# Designing a minibinder against a Kitasatospora DUF952 domain-containing protein

Target sequence: MILHLAPLDDWLRDPGRPYSATSLLTDGYIHCSPDEPTALAVANVFFAAAPDPLMALLIEEDRVEPMIRWEAPTGDRPPGTAPDVLFPHIYGRLNRTAVVGLEKLERGPDGRWARFLPWS

Starting binder sequence: SEEERERDILRQLRIDLQSYRIVNRYVKDPEEQRRLRERLKRALRALVARNPGYVRGVSLEEFFAEEDRR

Here is the predicted structure of the unmutated complex.
């Protein structure tokens, strides 16, 4: 199970077609996290000001049609992640059949992303 | 296998219905909410139409009416 963070509007831009993140165009791949604690750290570093709702796509790695590479952070490792963390990168548009769940991120009283709310 | 395909289709349906509920609950701008509803309705209707043997007993129109009433 790997996680991808997306604003709801991005997830629903074209729901009848494979999902594409902006990073696919700019970086060549879709950024994912290996687990919830890592995804939460990424949310607070790179999505701190993101519009609500911010979604976590729960992705079954074995269902992903594009190639996945597990790679070290390109720049500085996000604070709050393991020193040896590897990030799954999806090299292509994400087939929606690989998404097995959705969670909404919830802010805590301090305004930081604090937890994932299962949405089933 | 046919059972695996059915499970994948039902999962896709569940995820798309869940997205519809999220739109209704959390999208604040009425115009944006209506636009996202339209996109999801179109995608959901297409999914059901393509898979009549796998999606039995589902009334999307009853689902939409119920969720939009809230």
């Amino acid at each position: 199970m790997i996680l991808h963070l997306a604003p709801l509007d991005d997830w629903l831009r074209d729901p009848g077609r494979p999902y594409s993140a902006t990073s696919l165009l700019t970086d060549g791949y879709i950024h994912c996290s290996p687990d919830e604690p890592t995804a939460l750290a990424v949310a607070n570093v790179f999505f701190a000001a993101a519009p609500d709702p911010l979604m976590a796509l729960l992705i079954e790695e074995d269902r992903v049609e594009p190639m996945i590479r597990w790679e070290a952070p390109t720049g500085d490792r996000p604070p709050g992640t393991a020193p040896d963390v590897l990030f799954p990168h999806i090299y292509g548009r994400l087939n929606r059949t690989a998404v097995v769940g959705l969670e909404k991120l919830e802010r805590g009283p301090d305004g930081r992303w604090a937890r994932f709310l299962p949405w089933s | 296998s046919e059972e695996e395909r059915e499970r994948d289709i039902l999962r896709q349906l569940r995820i798309d219905l869940q997205s519809y509920r999220i739109v209704n609950r959390y999208v604040k701008d009425p115009e944006e909410q209506r636009r996202l509803r339209e996109r999801l309705k179109r995608a959901l209707r297409a999914l059901v139409a393509r898979n009549p043997g796998y999606v039995r007993g589902v009334s999307l129109e009853e689902f939409f009416a119920e969720e939009d009433r809230r």

All structures and changes in binding described here are computational predictions, not measurements.

## Around target P15 and G101

Taken on its own, A43M appears to disfavor binding in the model. In binder helix 2, A43 rests against target loop residue P15, and methionine reaches on to target L12 as well. Other contacts shift, with binder S19 losing its hydrogen bond to target W11 and binder R39 leaving target R13 and P15. The extra bulk may displace more than it adds, so the starting sequence remains the working design.

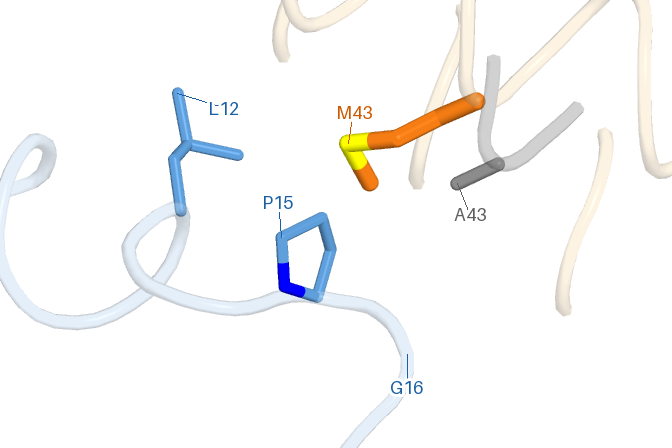
A43M beside target L12, P15 and G16, with the old side chain gray, the new one orange and target residues blue. In every panel, a dashed line is a polar contact in that particular model; the discussion ignores those that don't recur across predictions.

Bottom line on A43L: poorer predicted binding. Leucine touches target P15 as alanine does, but the bond from binder S19 to target W11 disappears again. Both mutants bring binder I22 and V27 against target P53, suggesting that a larger residue here changes how the whole binder sits.

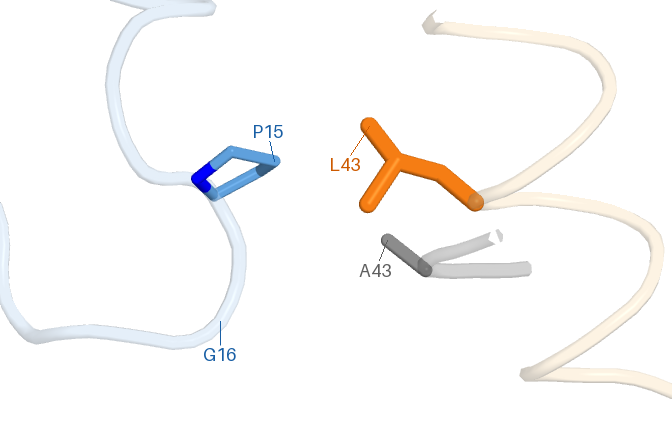
A43L beside target P15 and G16.

If the binder takes on I15L, its predicted engagement with the target is impaired. This helix 1 position lies on target strand residues G101 and L102 with either side chain. However, binder S19 and R39 lose their hydrogen bonds to target W11 and the L12 backbone. The two side chains are equally large, so the position of the branch probably matters.

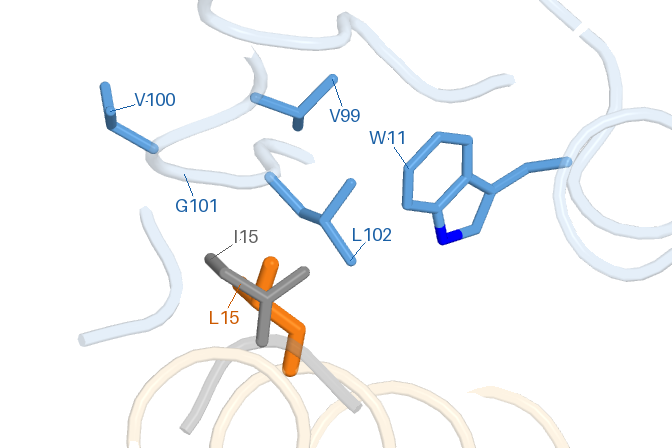
I15L with target W11 and V99 through L102.

## Facing target L12, W119 and P15

Put simply, V23K is expected to make this binder stick much less tightly. V23, in helix 1, only grazes target L8 and L12, and the mutant has no reliable predicted placement. A long, charged side chain may be hard to accommodate beside those leucines.

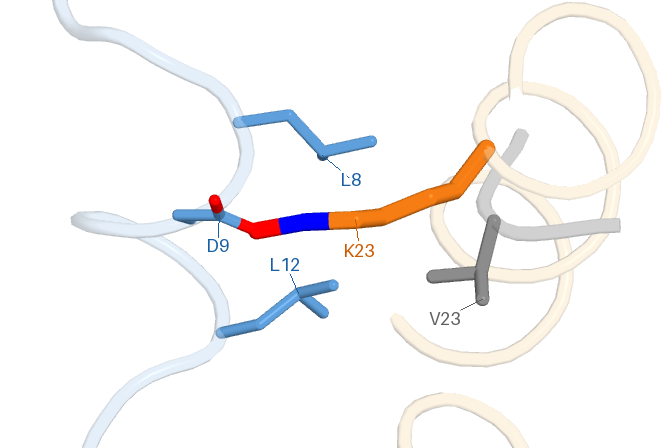
V23K near target L8, D9 and L12.

Taken on its own, R25P appears to strongly disfavor binding, and the model cannot dock the mutant with confidence. Binder R25 lies against target W119. Proline probably gives up that contact and, lacking a backbone amide hydrogen, may also distort helix 1.

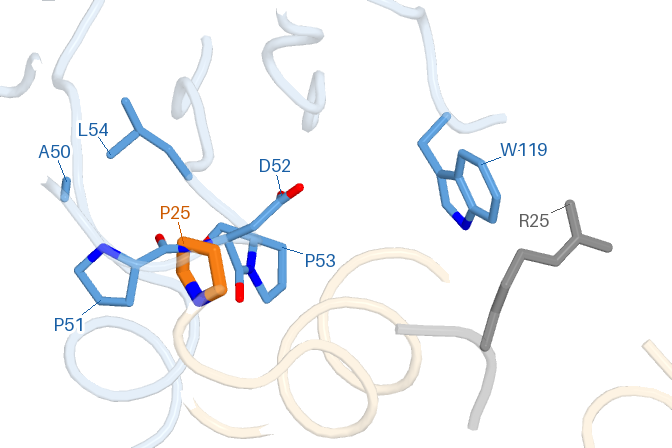
R25P overlaid on the earlier design's pose, with target A50 through L54 and W119.

Bottom line on A43K: much poorer predicted binding. No dependable complex emerges, so new contacts cannot be assessed. Lysine brings both length and charge to the spot where alanine meets target P15, which fits the idea that room is limited.

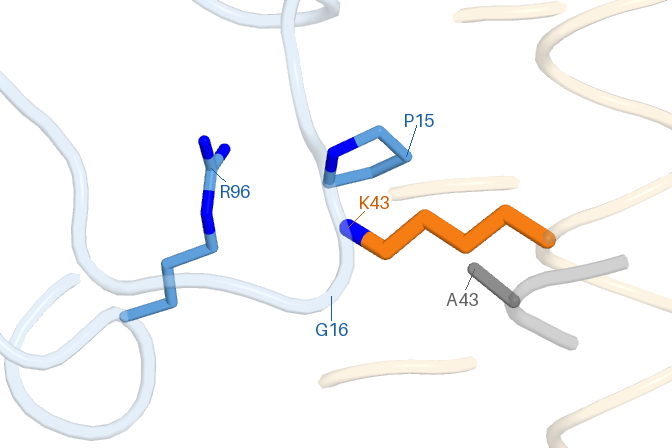
A43K near target P15, G16 and R96.

## Helix 1 along target W119, W11 and L102

If the binder takes on Q18E, its engagement with the target will likely be enhanced, according to the model. Binder Q18 lies against target W119 and hydrogen bonds to its backbone. Glutamate keeps the packing, while the hydrogen bond now involves the binder's own backbone. Elsewhere, binder D8 meets target T97, binder I22 reaches target L102, and binder R39 forms a salt bridge with target D9. The benefit may come from these scattered adjustments. Q18E joins the working design.

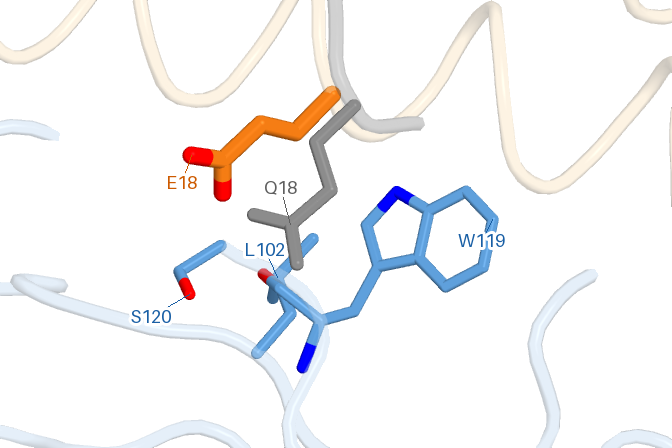
Q18E with target L102, W119 and S120.

Put simply, S19R is predicted to loosen the binder's hold greatly, leaving it without a well-defined position. Binder S19 hydrogen bonds to target W11. Arginine can also donate hydrogen bonds, but it is probably too long for a space that suits a small hydroxyl side chain.

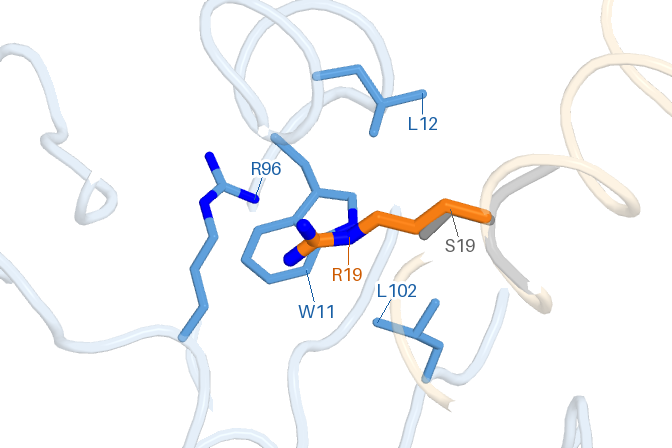
S19R overlaid on the earlier design's pose, with target W11, L12, R96 and L102.

Taken on its own, R21Q appears to strongly favor binding in the prediction. Binder R21 simply leans on target W119, whereas glutamine both packs against it and forms a hydrogen bond. The backbone bond from binder E18 to that tryptophan is lost in exchange. A shorter, neutral amide seems the better partner here, and the working design now carries Q18E+R21Q.

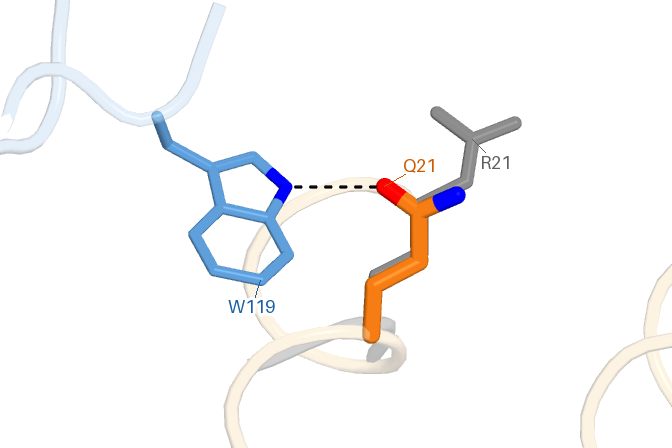
R21Q beside target W119.

Bottom line on R25S: a large predicted loss of binding, with no trustworthy docked structure. Serine is too short to cover target W119 as arginine does. Since it keeps a normal backbone, helix distortion by proline is unlikely to be the whole story at this position. Losing the long side chain could explain both results.

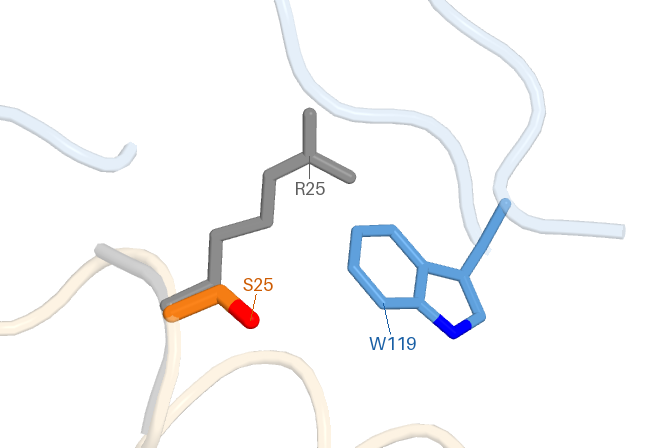
R25S overlaid on the earlier design's pose, beside target W119.

If the binder takes on I15M, its engagement is expected to be severely impaired. In the working design, I15 covers target V100, G101 and L102, while the mutant cannot be placed reliably. Leucine and methionine are both hydrophobic and both fall short, suggesting that this strand suits isoleucine's compact shape, branched near the backbone.

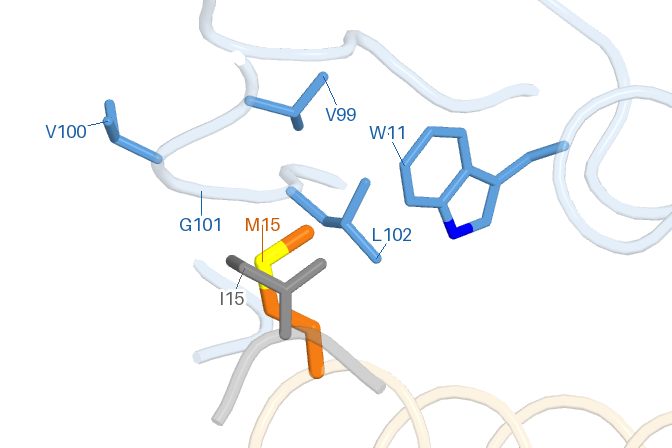
I15M with target W11 and V99 through L102.

Put simply, I22W makes this binder stick far less tightly in the model, which finds no convincing arrangement. Binder I22 nestles among target L8, M55, L102 and W119. That hydrophobic pocket is probably too small for tryptophan's rigid double ring.

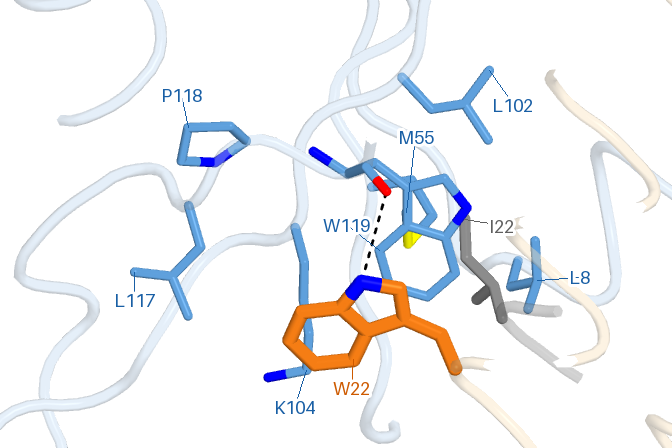
I22W among target L8, M55, L102, K104, L117, P118 and W119.

## The rim, around target D9, K104, R63, W119 and P15

Taken on its own, L36I appears to disfavor binding sharply in the prediction. L36, in helix 2, only brushes target D9 and L12, and isoleucine makes fuller contact with L12. Yet binder I22 loses target M55 and L102, and binder R39 stops packing against target R13. Moving the branch toward the backbone may shift the helices, trading a good fit in the pocket for one local contact.

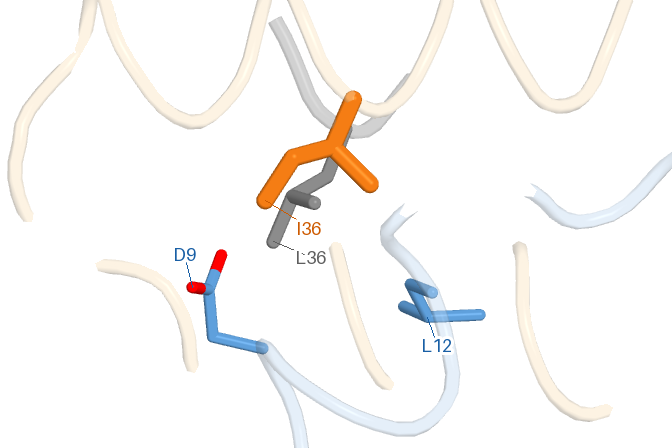
L36I beside target D9 and L12.

Bottom line on Y26E: predicted binding is essentially unaffected. Binder Y26 touches target P53, K104 and W119. Glutamate gives up P53, keeps the other two and forms a salt bridge with K104, while binder R11 loses a hydrogen bond to the target T97 backbone. Gains and losses seem to cancel, and the working design keeps tyrosine.

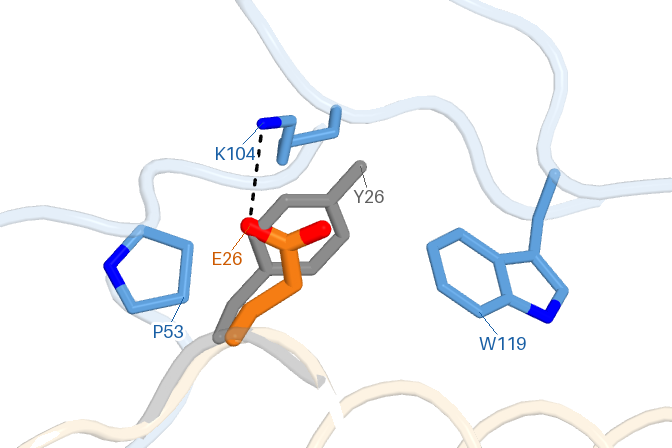
Y26E with target P53, K104 and W119.

If the binder takes on D8V, its computed engagement with the target is impaired. Both side chains touch target T97, but binder R11 loses target R63 and its bond to the T97 backbone, and binder I22 leaves target L102. Aspartate pairs with target R63 in the starting model, so its charge may help offset the repulsion between that arginine and binder R11.

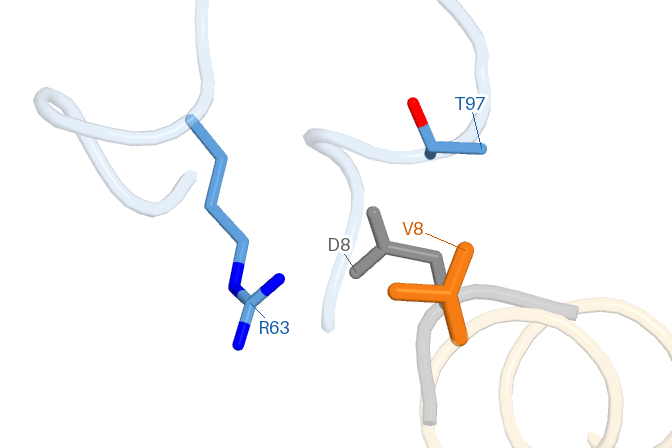
D8V near target R63 and T97.

Put simply, Q21K is predicted to make this binder stick much less tightly. Lysine still lies on target W119 but loses glutamine's hydrogen bond, and binder I22 slips off target L102. Binder E18 regains its backbone bond to W119, as it had with arginine at position 21. Both positive residues trail glutamine, which points to the value of the amide and its hydrogen bond.

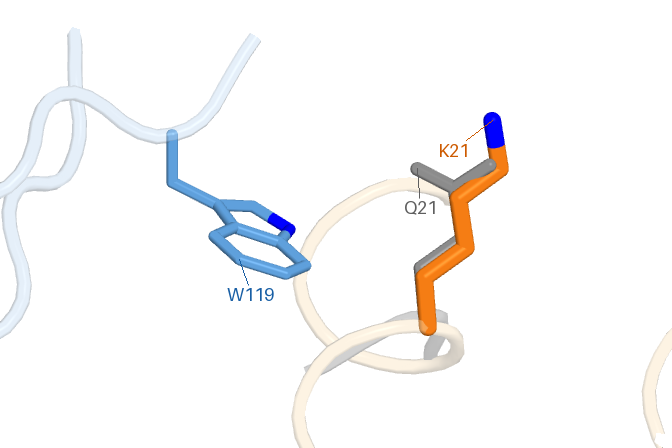
Q21K beside target W119.

Taken on its own, A43T appears to strongly disfavor binding in the model. Threonine keeps the contact with target P15, but binder S19 loses its bond to target W11, and binder R11 loses target R63 and T97. Binder I22 and V27 move against target P53, as they do with methionine and leucine here. Even a modest increase in size seems to unsettle the fit.

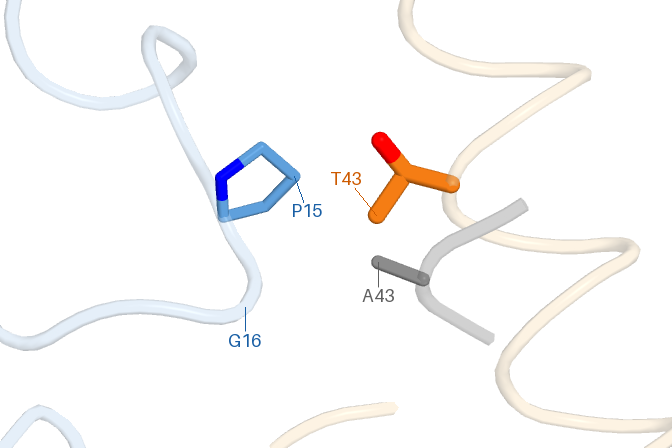
A43T beside target P15 and G16.

Bottom line on E32R: improved predicted binding. In helix 2, E32 puts a negative charge close to target D9. Arginine packs against D9, forms a salt bridge with it and hydrogen bonds to the backbone of target D52. Replacing repulsion with attraction is the likely reason for the gain, and the mutation is kept.

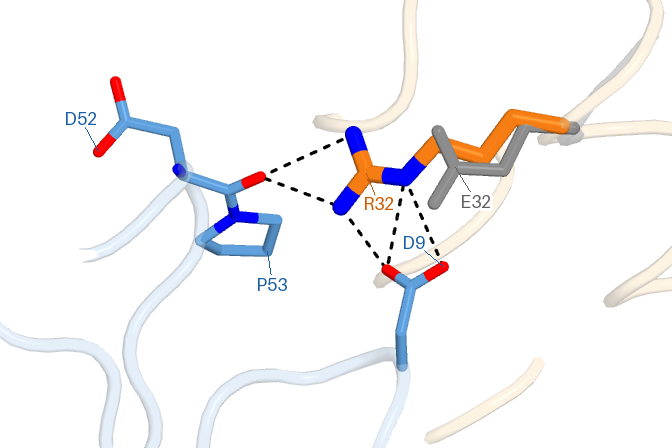
E32R with target D9, D52 and P53.

## The whole interface

The best design carries Q18E+R21Q+E32R and is predicted to bind far better than the starting sequence, with a confidently modelled interface.

Final binder sequence: SEEERERDILRQLRIDLESYQIVNRYVKDPERQRRLRERLKRALRALVARNPGYVRGVSLEEFFAEEDRR

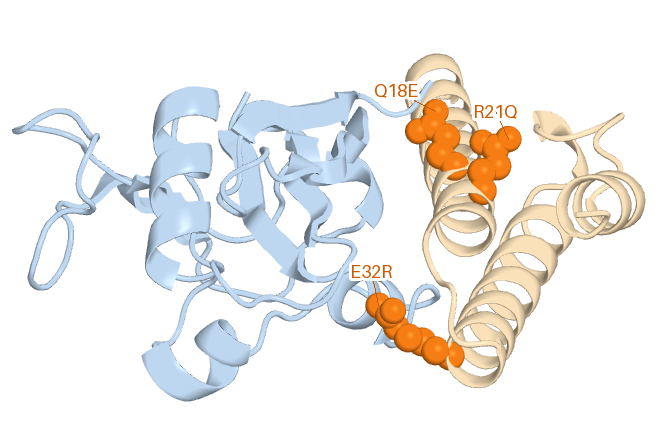
The final complex, with the target pale blue, the binder pale orange and side chains that differ from the start shown as orange spheres.

The predictions favor a closely fitted helix 1. Binder I15 suits the target strand at G101 and L102, and binder I22 fills the pocket formed by target L8, M55, L102 and W119. Binder S19 supplies a small polar partner for target W11. Around target W119, the preferred binder residues are glutamate at 18, a neutral hydrogen-bonding glutamine at 21 and a long arginine at 25. Position 26 accepts either tyrosine or glutamate beside target K104.

At the edges, the predictions favor complementary charges, with binder D8 near target R63 and binder R32 near target D9, which also pairs with binder R35 in the final model. Helix 2 does best with leucine at 36 and alanine at 43, opposite target P15.

The changes to avoid, on these predictions, are extra bulk at binder positions 19, 22 and 43, lysine at 21 or 23, serine or proline at 25, and valine at 8. Even conservative hydrophobic swaps at 15 and 36 are disfavored. An added contact is worth little when it costs established ones elsewhere in the interface.